Nanobody variants against an RNase H type-1 domain-containing protein

The surface this nanobody covers on its target, an RNase H type-1 domain-containing protein, is made of a strand, the loop that follows it and the helices alongside. It mixes aliphatic and aromatic side chains with polar and charged ones. All structures and binding outcomes here are computational predictions, not measurements.

Target sequence: MIRVNTDAAYNPKNKKAGLGIVITGPGFHEQIAIPLETSPNNHTAEFQALIYALNWLVDHDLTSQMVFVACDSKALTQVIHNEGSKNEAYQKYLESILALRENFQLITFDWVPESQNKGADNLAKQALRKAQKDT

Starting nanobody sequence: QLQLVESGGGLVQPGGSLRLSCEASGFTSGINSTGWYRQAPGKQRELVAFIDKYGVSDYADSVKGRFTISRDNAKNTVYLQMNSLRPEDTAIYYCAADDTRFVESEQYWGKGTPVTVSS

The predicted pose of the binder on its target:
């Protein structure tokens, strides 16, 4: 069983973002913080955190286990459950997620309150601080 | 290696238009976002506009409604259409691309193309 937590942090003043990802599985615990120099908004950053996590699992051959994805964005989880979005740009993010999902034997996407996502939130904030360094 | 080449800069009168091009070559598959930055003499480089690989874009407040960023994936080229140009838009314009293939993202820069807006 693999648990994935994702979050993003976004600063609209400088358009920078940070992605936070925690992946926990049998005998491993991965913490990933990805600075983004540009992000159009917080929602696209949330999509990118999830896409990064799914690609990481595919690249590490971890798609045959049960995977539980948790994020604190209701909008993101709803778009995935509905397999659709009114925003054309979010549709392309969604298409990428749905294509990645096909590699997994069993994967679920669940909303969690922010208090249950603190590890990913902290990594996202670390990544945002790194993106804002040297500006 | 990823290489970026800007073109389309020049001298233009206030109220005029220019279209900048940023052509990417090399490893373009890792590009997450491509943006335009500008730097006037004695000032810090500032973000002007950017577009991510999914086509979502944003602009600095000072250029909203006047500048439009777009992408042609077939040509690996990002365009900045600059309309209603003002003297304060005078700067060297740089293209930059963010590569997120690795744990740490990398940013690649072009050499810049000068834009002068003057009577």

Residues are numbered sequentially along each chain, not by an antibody scheme. In the starting design, CDR2 lies over target Lys15, Pro40 and Tyr93, CDR1 hydrogen-bonds to target Thr38 and Gln48, and CDR3 runs along target Pro35 to Thr38. Each variant is made from the best design so far and compared with it.

The first variant combines aspartate 52 to asparagine in CDR2 with phenylalanine 102 to arginine and valine 103 to glutamate in CDR3, and it is a poorer predicted binder. Binder Asp52 starts with a hydrogen bond to target Tyr93, while Phe102 and Val103 only graze the area around target Ile34 and Tyr52. The variant cannot be placed reliably on the target, so its contacts are unknown. A neutral amide may accept the tyrosine's hydrogen bond less well, but no single mutation can be blamed, and the starting design stays.

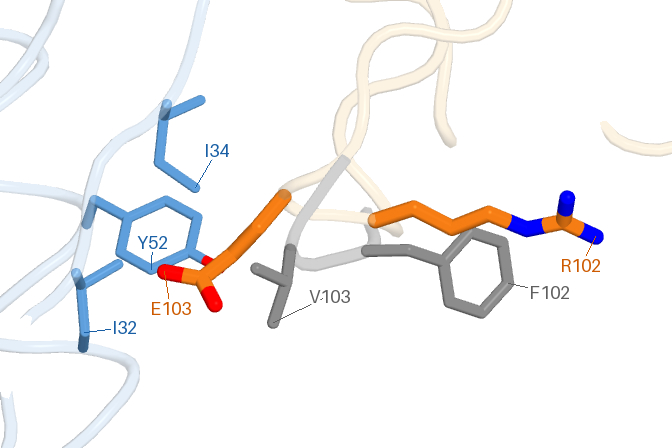
Valine 103 to glutamate and phenylalanine 102 to arginine are laid onto the earlier pose near target Ile32, Ile34 and Tyr52, with old side chains gray, new ones orange and target residues blue. These views use one predicted model apiece and draw its polar contacts as dashes; only those that persist from model to model count as bonds in the text.

Threonine 100 to isoleucine, in CDR3, is predicted to diminish binding. The threonine makes only glancing contact with target Leu36 and Tyr52. Isoleucine would seem to suit such neighbours, but the variant has no dependable pose, and the contacts do not explain the loss.

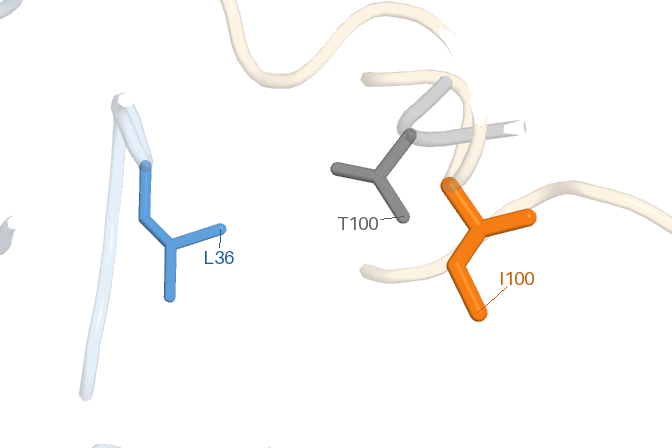
Threonine 100 to isoleucine is overlaid on the earlier pose beside target Leu36.

In CDR2, tyrosine 54 to phenylalanine is predicted to be deleterious. The tyrosine rests against Ile51, Lys92 and Tyr93 on the target's helices, whereas the phenylalanine's placement is uncertain. Since the mutation removes only the hydroxyl, that polar tip may matter, although no hydrogen bond to the target is seen for it.

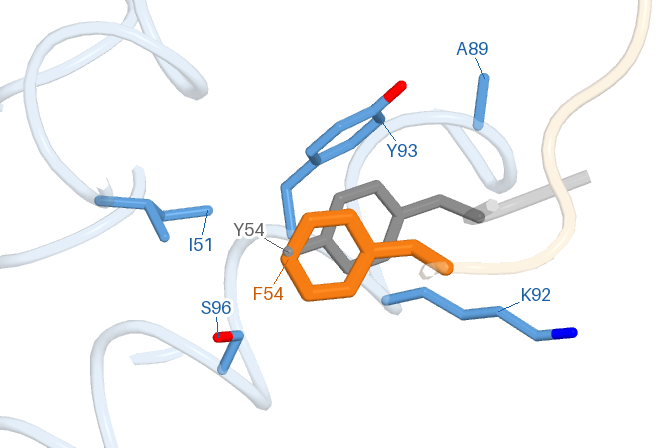
Tyrosine 54 to phenylalanine is shown among target Ile51, Ala89, Lys92, Tyr93 and Ser96.

Changing aspartate 98 to histidine in CDR3 is predicted to be harmful. The aspartate lies against target Glu37 and hydrogen-bonds to target Thr38. No clear binding mode emerges with histidine, whose bulkier ring probably cannot reproduce that bond to the loop.

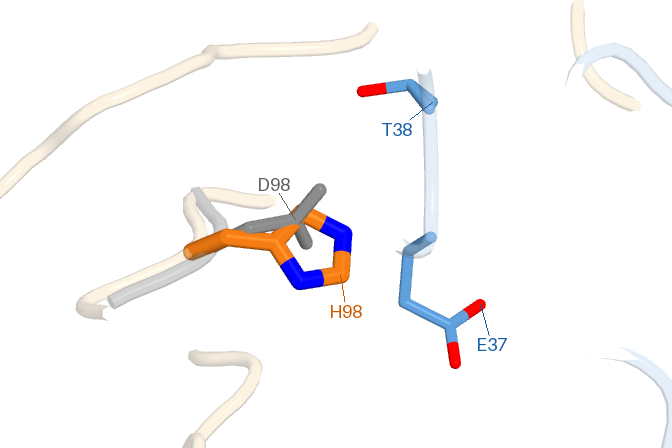
Aspartate 98 to histidine is superimposed on the earlier pose by target Glu37 and Thr38.

Aspartate 98 to glutamate gives a poorer predicted binder. The charge is preserved, yet the complex is no longer modelled with confidence. One extra methylene may carry the carboxylate past target Thr38, which suggests that negative charge alone is not enough here.

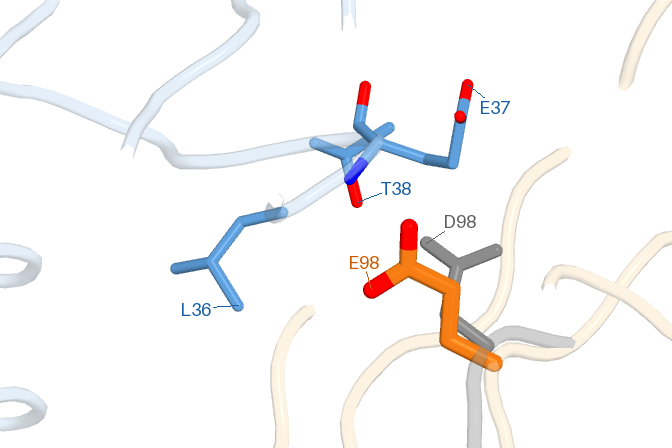
Aspartate 98 to glutamate is laid onto the earlier pose with target Leu36, Glu37 and Thr38.

Further along CDR3, serine 105 to aspartate is predicted to diminish binding. The serine hydrogen-bonds to the backbone of target Pro35. The new contacts are unresolved, but a carboxylate cannot donate a hydrogen bond to a backbone carbonyl, and it might also be repelled by target Glu37.

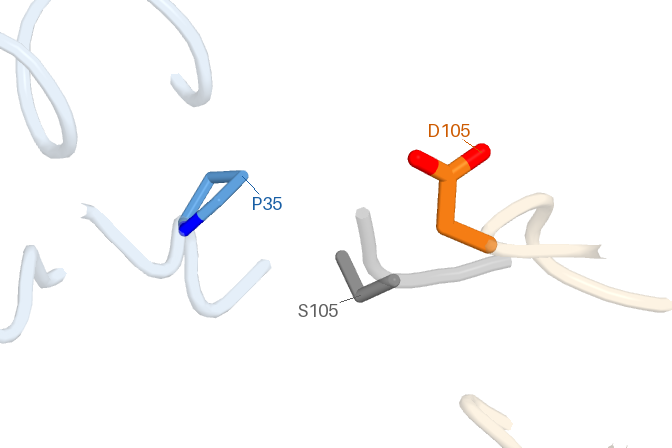
Serine 105 to aspartate is overlaid on the earlier pose next to target Pro35.

Valine 56 to leucine and aspartate 58 to tyrosine in CDR2, together with serine 105 to threonine in CDR3, are predicted to be deleterious. Binder Val56 nestles among target Pro40, Thr44, Ala89 and Tyr93. Binder Asp58 touches target Pro40 and forms a salt bridge with target Lys15, and Ser105 bonds to the target backbone. The variant has no trustworthy pose. Tyrosine cannot keep the salt bridge and leucine may crowd the valine's niche, but the three effects cannot be separated.

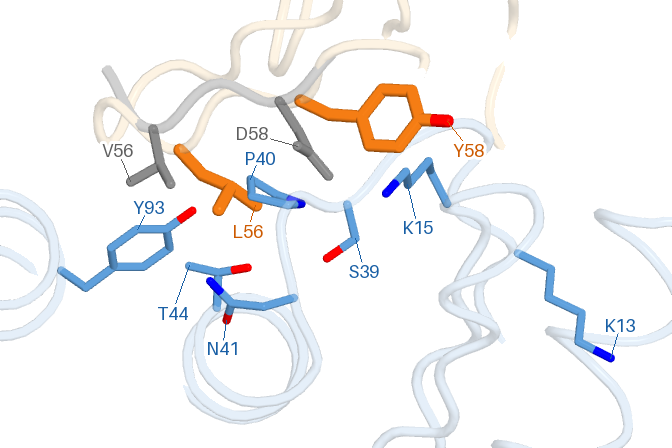
Valine 56 to leucine and aspartate 58 to tyrosine are set on the earlier pose among target residues including Lys15, Pro40, Thr44 and Tyr93.

Tyrosine 54 to threonine is predicted to be harmful. Where the threonine would sit is unclear, but it is probably too short to replace the ring's packing against target Ile51, Lys92 and Tyr93. Taken with the phenylalanine result, this suggests that the position uses both the ring and its hydroxyl.

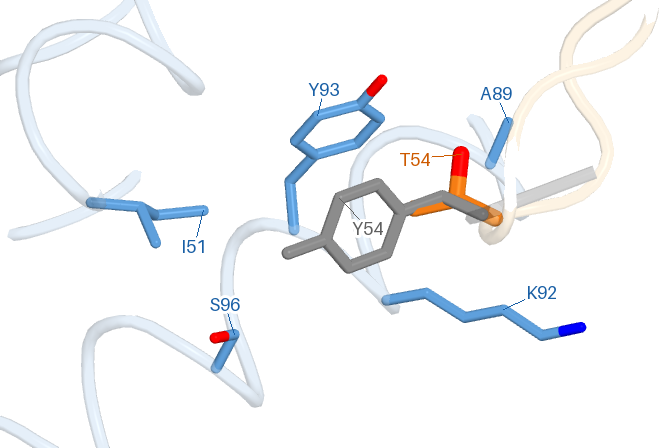
Tyrosine 54 to threonine appears with target Ile51, Ala89, Lys92, Tyr93 and Ser96.

A CDR3 variant carrying aspartate 98 to lysine, glutamate 104 to aspartate and glutamine 107 to arginine is a poorer predicted binder. Beforehand, binder Asp98 bonds to target Thr38, Glu104 forms a salt bridge with target Lys130, and Gln107 brushes target Glu37. Two new positive charges might be expected to suit that target glutamate, but no convincing complex results. Losing the aspartate at 98 or shortening the acid at 104 could each contribute.

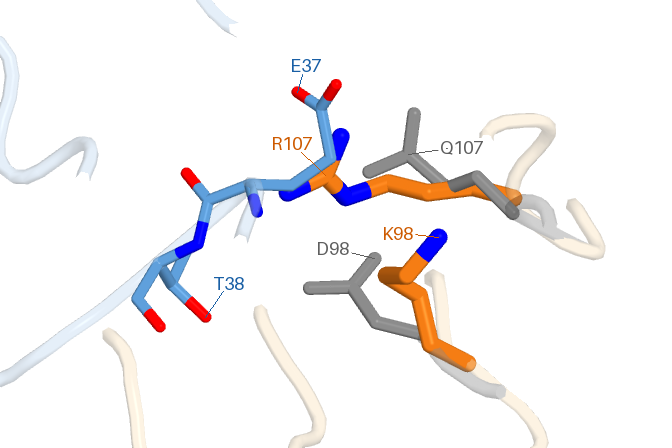
Aspartate 98 to lysine and glutamine 107 to arginine are laid onto the earlier pose near target Glu37 and Thr38.

In CDR1, serine 33 to histidine is predicted to diminish binding. Like binder Asp98, this serine hydrogen-bonds to target Thr38. The variant's position is uncertain, and a plausible reading is that an imidazole does not fit where a small hydroxyl meets the loop.

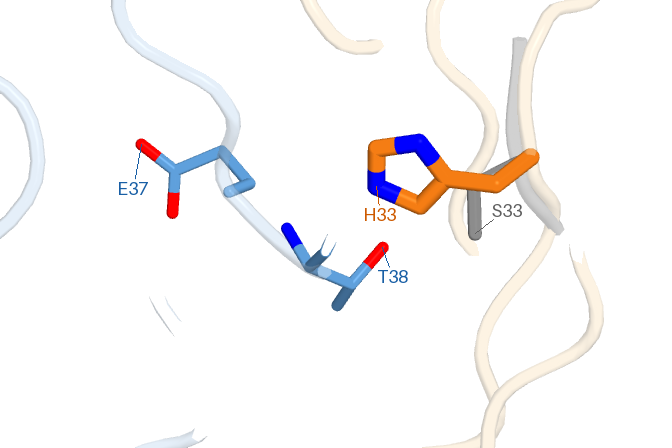
Serine 33 to histidine is superimposed on the earlier pose beside target Glu37 and Thr38.

Valine 103 to isoleucine, in CDR3, is predicted to be deleterious. The valine only skims target Ala33, Ile34, Pro35 and Tyr52, and no firm contacts can be assigned to the isoleucine. Enlarging a branched hydrophobic side chain apparently does not tighten this loose spot, for reasons the contacts leave open.

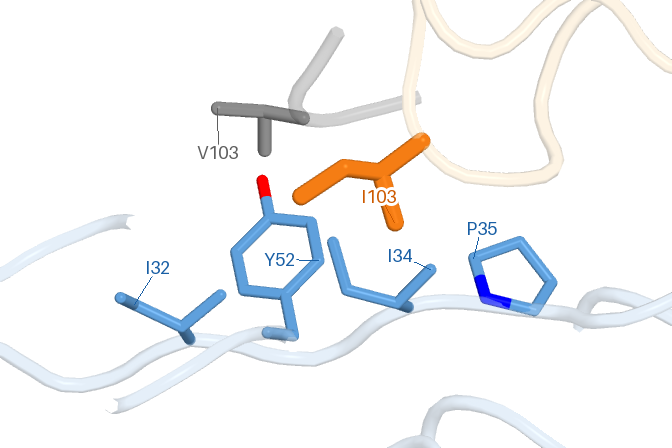
Valine 103 to isoleucine is overlaid on the earlier pose with target Ile32, Ile34, Pro35 and Tyr52.

With aspartate 98 to threonine, the nanobody is a poorer predicted binder. Threonine could in principle take over the hydrogen bond to target Thr38, but no reliable pose supports that. Histidine, glutamate and threonine all fall short as single mutations, so the site seems to favor both the length and the carboxylate of aspartate.

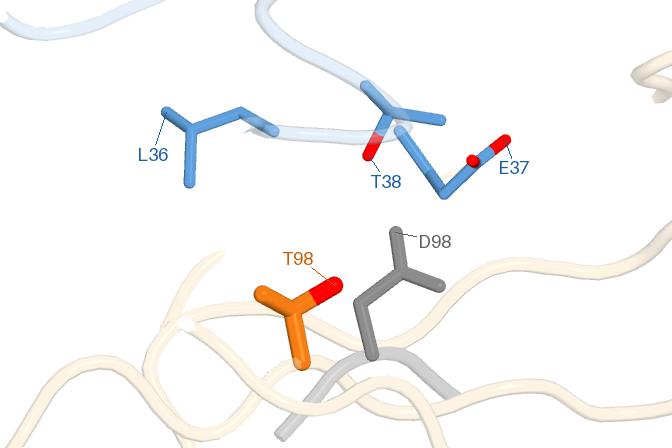
Aspartate 98 to threonine is shown against target Leu36, Glu37 and Thr38.

Mutating glutamate 104 to tryptophan in CDR3 is predicted to be harmful. The glutamate pairs with target Lys130, and a neutral indole cannot form that salt bridge. With the new arrangement undetermined, either the lost charge or the added bulk could be responsible.

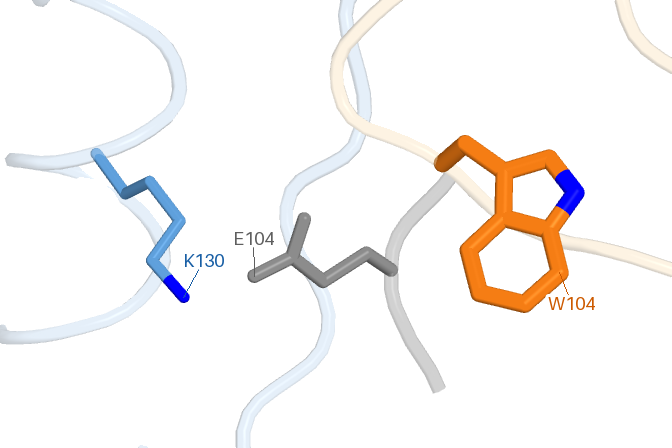
Glutamate 104 to tryptophan is set on the earlier pose next to target Lys130.

Phenylalanine 50 to tyrosine and serine 57 to tyrosine in CDR2, plus phenylalanine 102 to tryptophan in CDR3, are predicted to diminish binding. Binder Phe50 presses on target Lys15, Thr38, Ser39 and Pro40. The other two are peripheral, with Ser57 just reaching target Pro40 and Phe102 just reaching target Ile34 and Tyr52. All three side chains grow, and the variant finds no settled placement. Crowding at the closely packed position 50 is one possibility, though it is not tested alone. The starting design remains the best design so far.

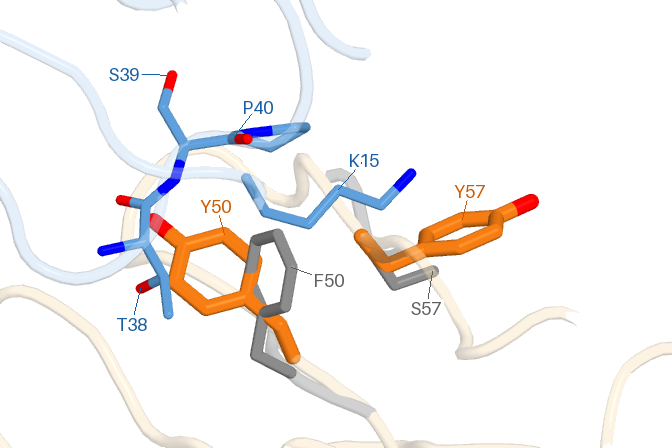
Phenylalanine 50 to tyrosine and serine 57 to tyrosine are laid onto the earlier pose by target Lys15, Thr38, Ser39 and Pro40.

On its own, valine 103 to glutamate is predicted to boost binding greatly. Where the valine hardly meets the target strand, the glutamate packs against target Ile32 and Ile34, and its backbone hydrogen-bonds to target Lys130. No salt bridge is seen for it, so the benefit may come from a longer, flexible side chain whose methylenes lie along the isoleucines in a way that the branched valine and isoleucine cannot.

Other contacts shift too. Binder Ser105 now rests on target Pro35 and hydrogen-bonds to target Glu37, binder Tyr54 trades its contact with target Lys92 for one with Gln48, and framework Lys64 no longer sits near the like charge of target Lys15. The same mutation is part of the first variant, which suggests that the loss there comes from one or both of its companions. This variant becomes the best design so far, and Glu103 is carried forward.

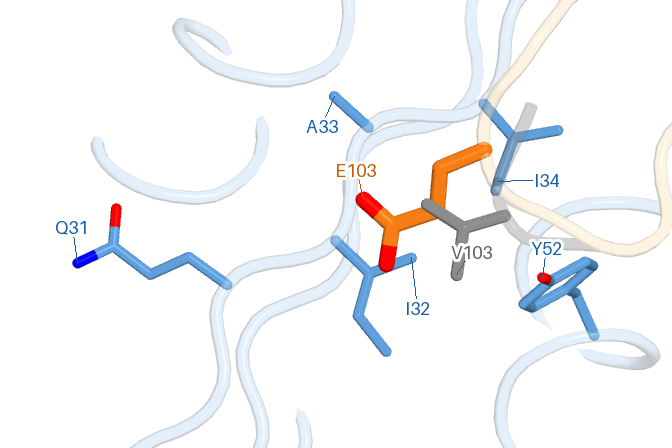
Valine 103 to glutamate is shown with target Gln31, Ile32, Ala33, Ile34 and Tyr52.

Added to that design, aspartate 99 to threonine, threonine 100 to isoleucine and serine 105 to threonine, all in CDR3, are predicted to be beneficial. Position 99 has no consistent target contact before or after. Binder Thr100 packs against target Leu36 in the parent, while Ile100 only lightly meets target Ile34, Leu36 and Tyr52. Binder Thr105 stays on target Pro35 but gives up the serine's packing and hydrogen bond with target Glu37. Elsewhere, binder Phe102 gains a backbone hydrogen bond to target Tyr52, Glu103 comes near the like charge of target Glu30, and Tyr54 loses its contact with target Gln48.

These mixed changes do not readily explain the gain, though the new backbone bond may reflect a better-seated CDR3. No one mutation can take the credit. Isoleucine at 100 is predicted to be harmful alone in the starting design, so either its effect depends on context or the other mutations outweigh it. All three are kept.

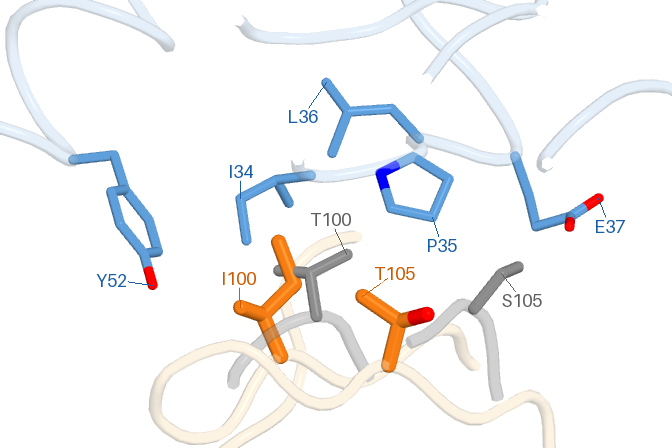
Threonine 100 to isoleucine and serine 105 to threonine appear with target Ile34, Pro35, Leu36, Glu37 and Tyr52.

This variant is the best overall, a far better predicted binder than the start, with a confidently modelled interface. It carries aspartate 99 to threonine, threonine 100 to isoleucine, valine 103 to glutamate and serine 105 to threonine.

Final nanobody sequence: QLQLVESGGGLVQPGGSLRLSCEASGFTSGINSTGWYRQAPGKQRELVAFIDKYGVSDYADSVKGRFTISRDNAKNTVYLQMNSLRPEDTAIYYCAADTIRFEETEQYWGKGTPVTVSS

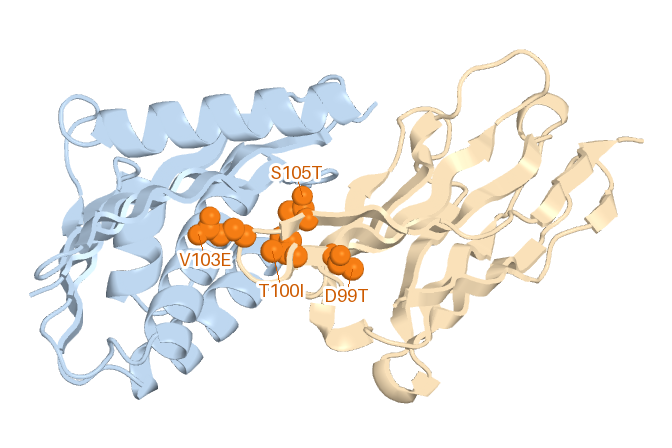
The whole final complex shows the target in pale blue and the binder in pale orange, with side chains that differ from the start as orange spheres.

Around the target's loop, the predictions favor short polar side chains flanked by hydrophobic ones. Binder Ser33 hydrogen-bonds to target Thr38, Asp98 lies against target Glu37, and Phe50 and framework Leu47 cover target Thr38 and Lys15, with binder Asp58 supplying the lysine's counter-charge. Against the helices, they favor Asp52 as a hydrogen-bond partner for target Tyr93, a full tyrosine at 54 on target Ile51 and Tyr93, and a compact valine at 56. Support for binder positions 50, 52, 56 and 58 comes only from contacts and combined mutations, and for 47 from contacts alone.

Along the strand, the clearest preference is for glutamate at binder position 103, reaching target Ile32 and Ile34. The best design also has a small hydroxyl side chain at 105 on target Pro35, and the backbone of Phe102 bonded to target Tyr52. The predictions disfavor replacing binder Asp98, trimming Tyr54, and placing histidine at 33, isoleucine at 103 or aspartate at 105. They also disfavor tryptophan at 104, although the starting salt bridge from that position is not among the final design's contacts.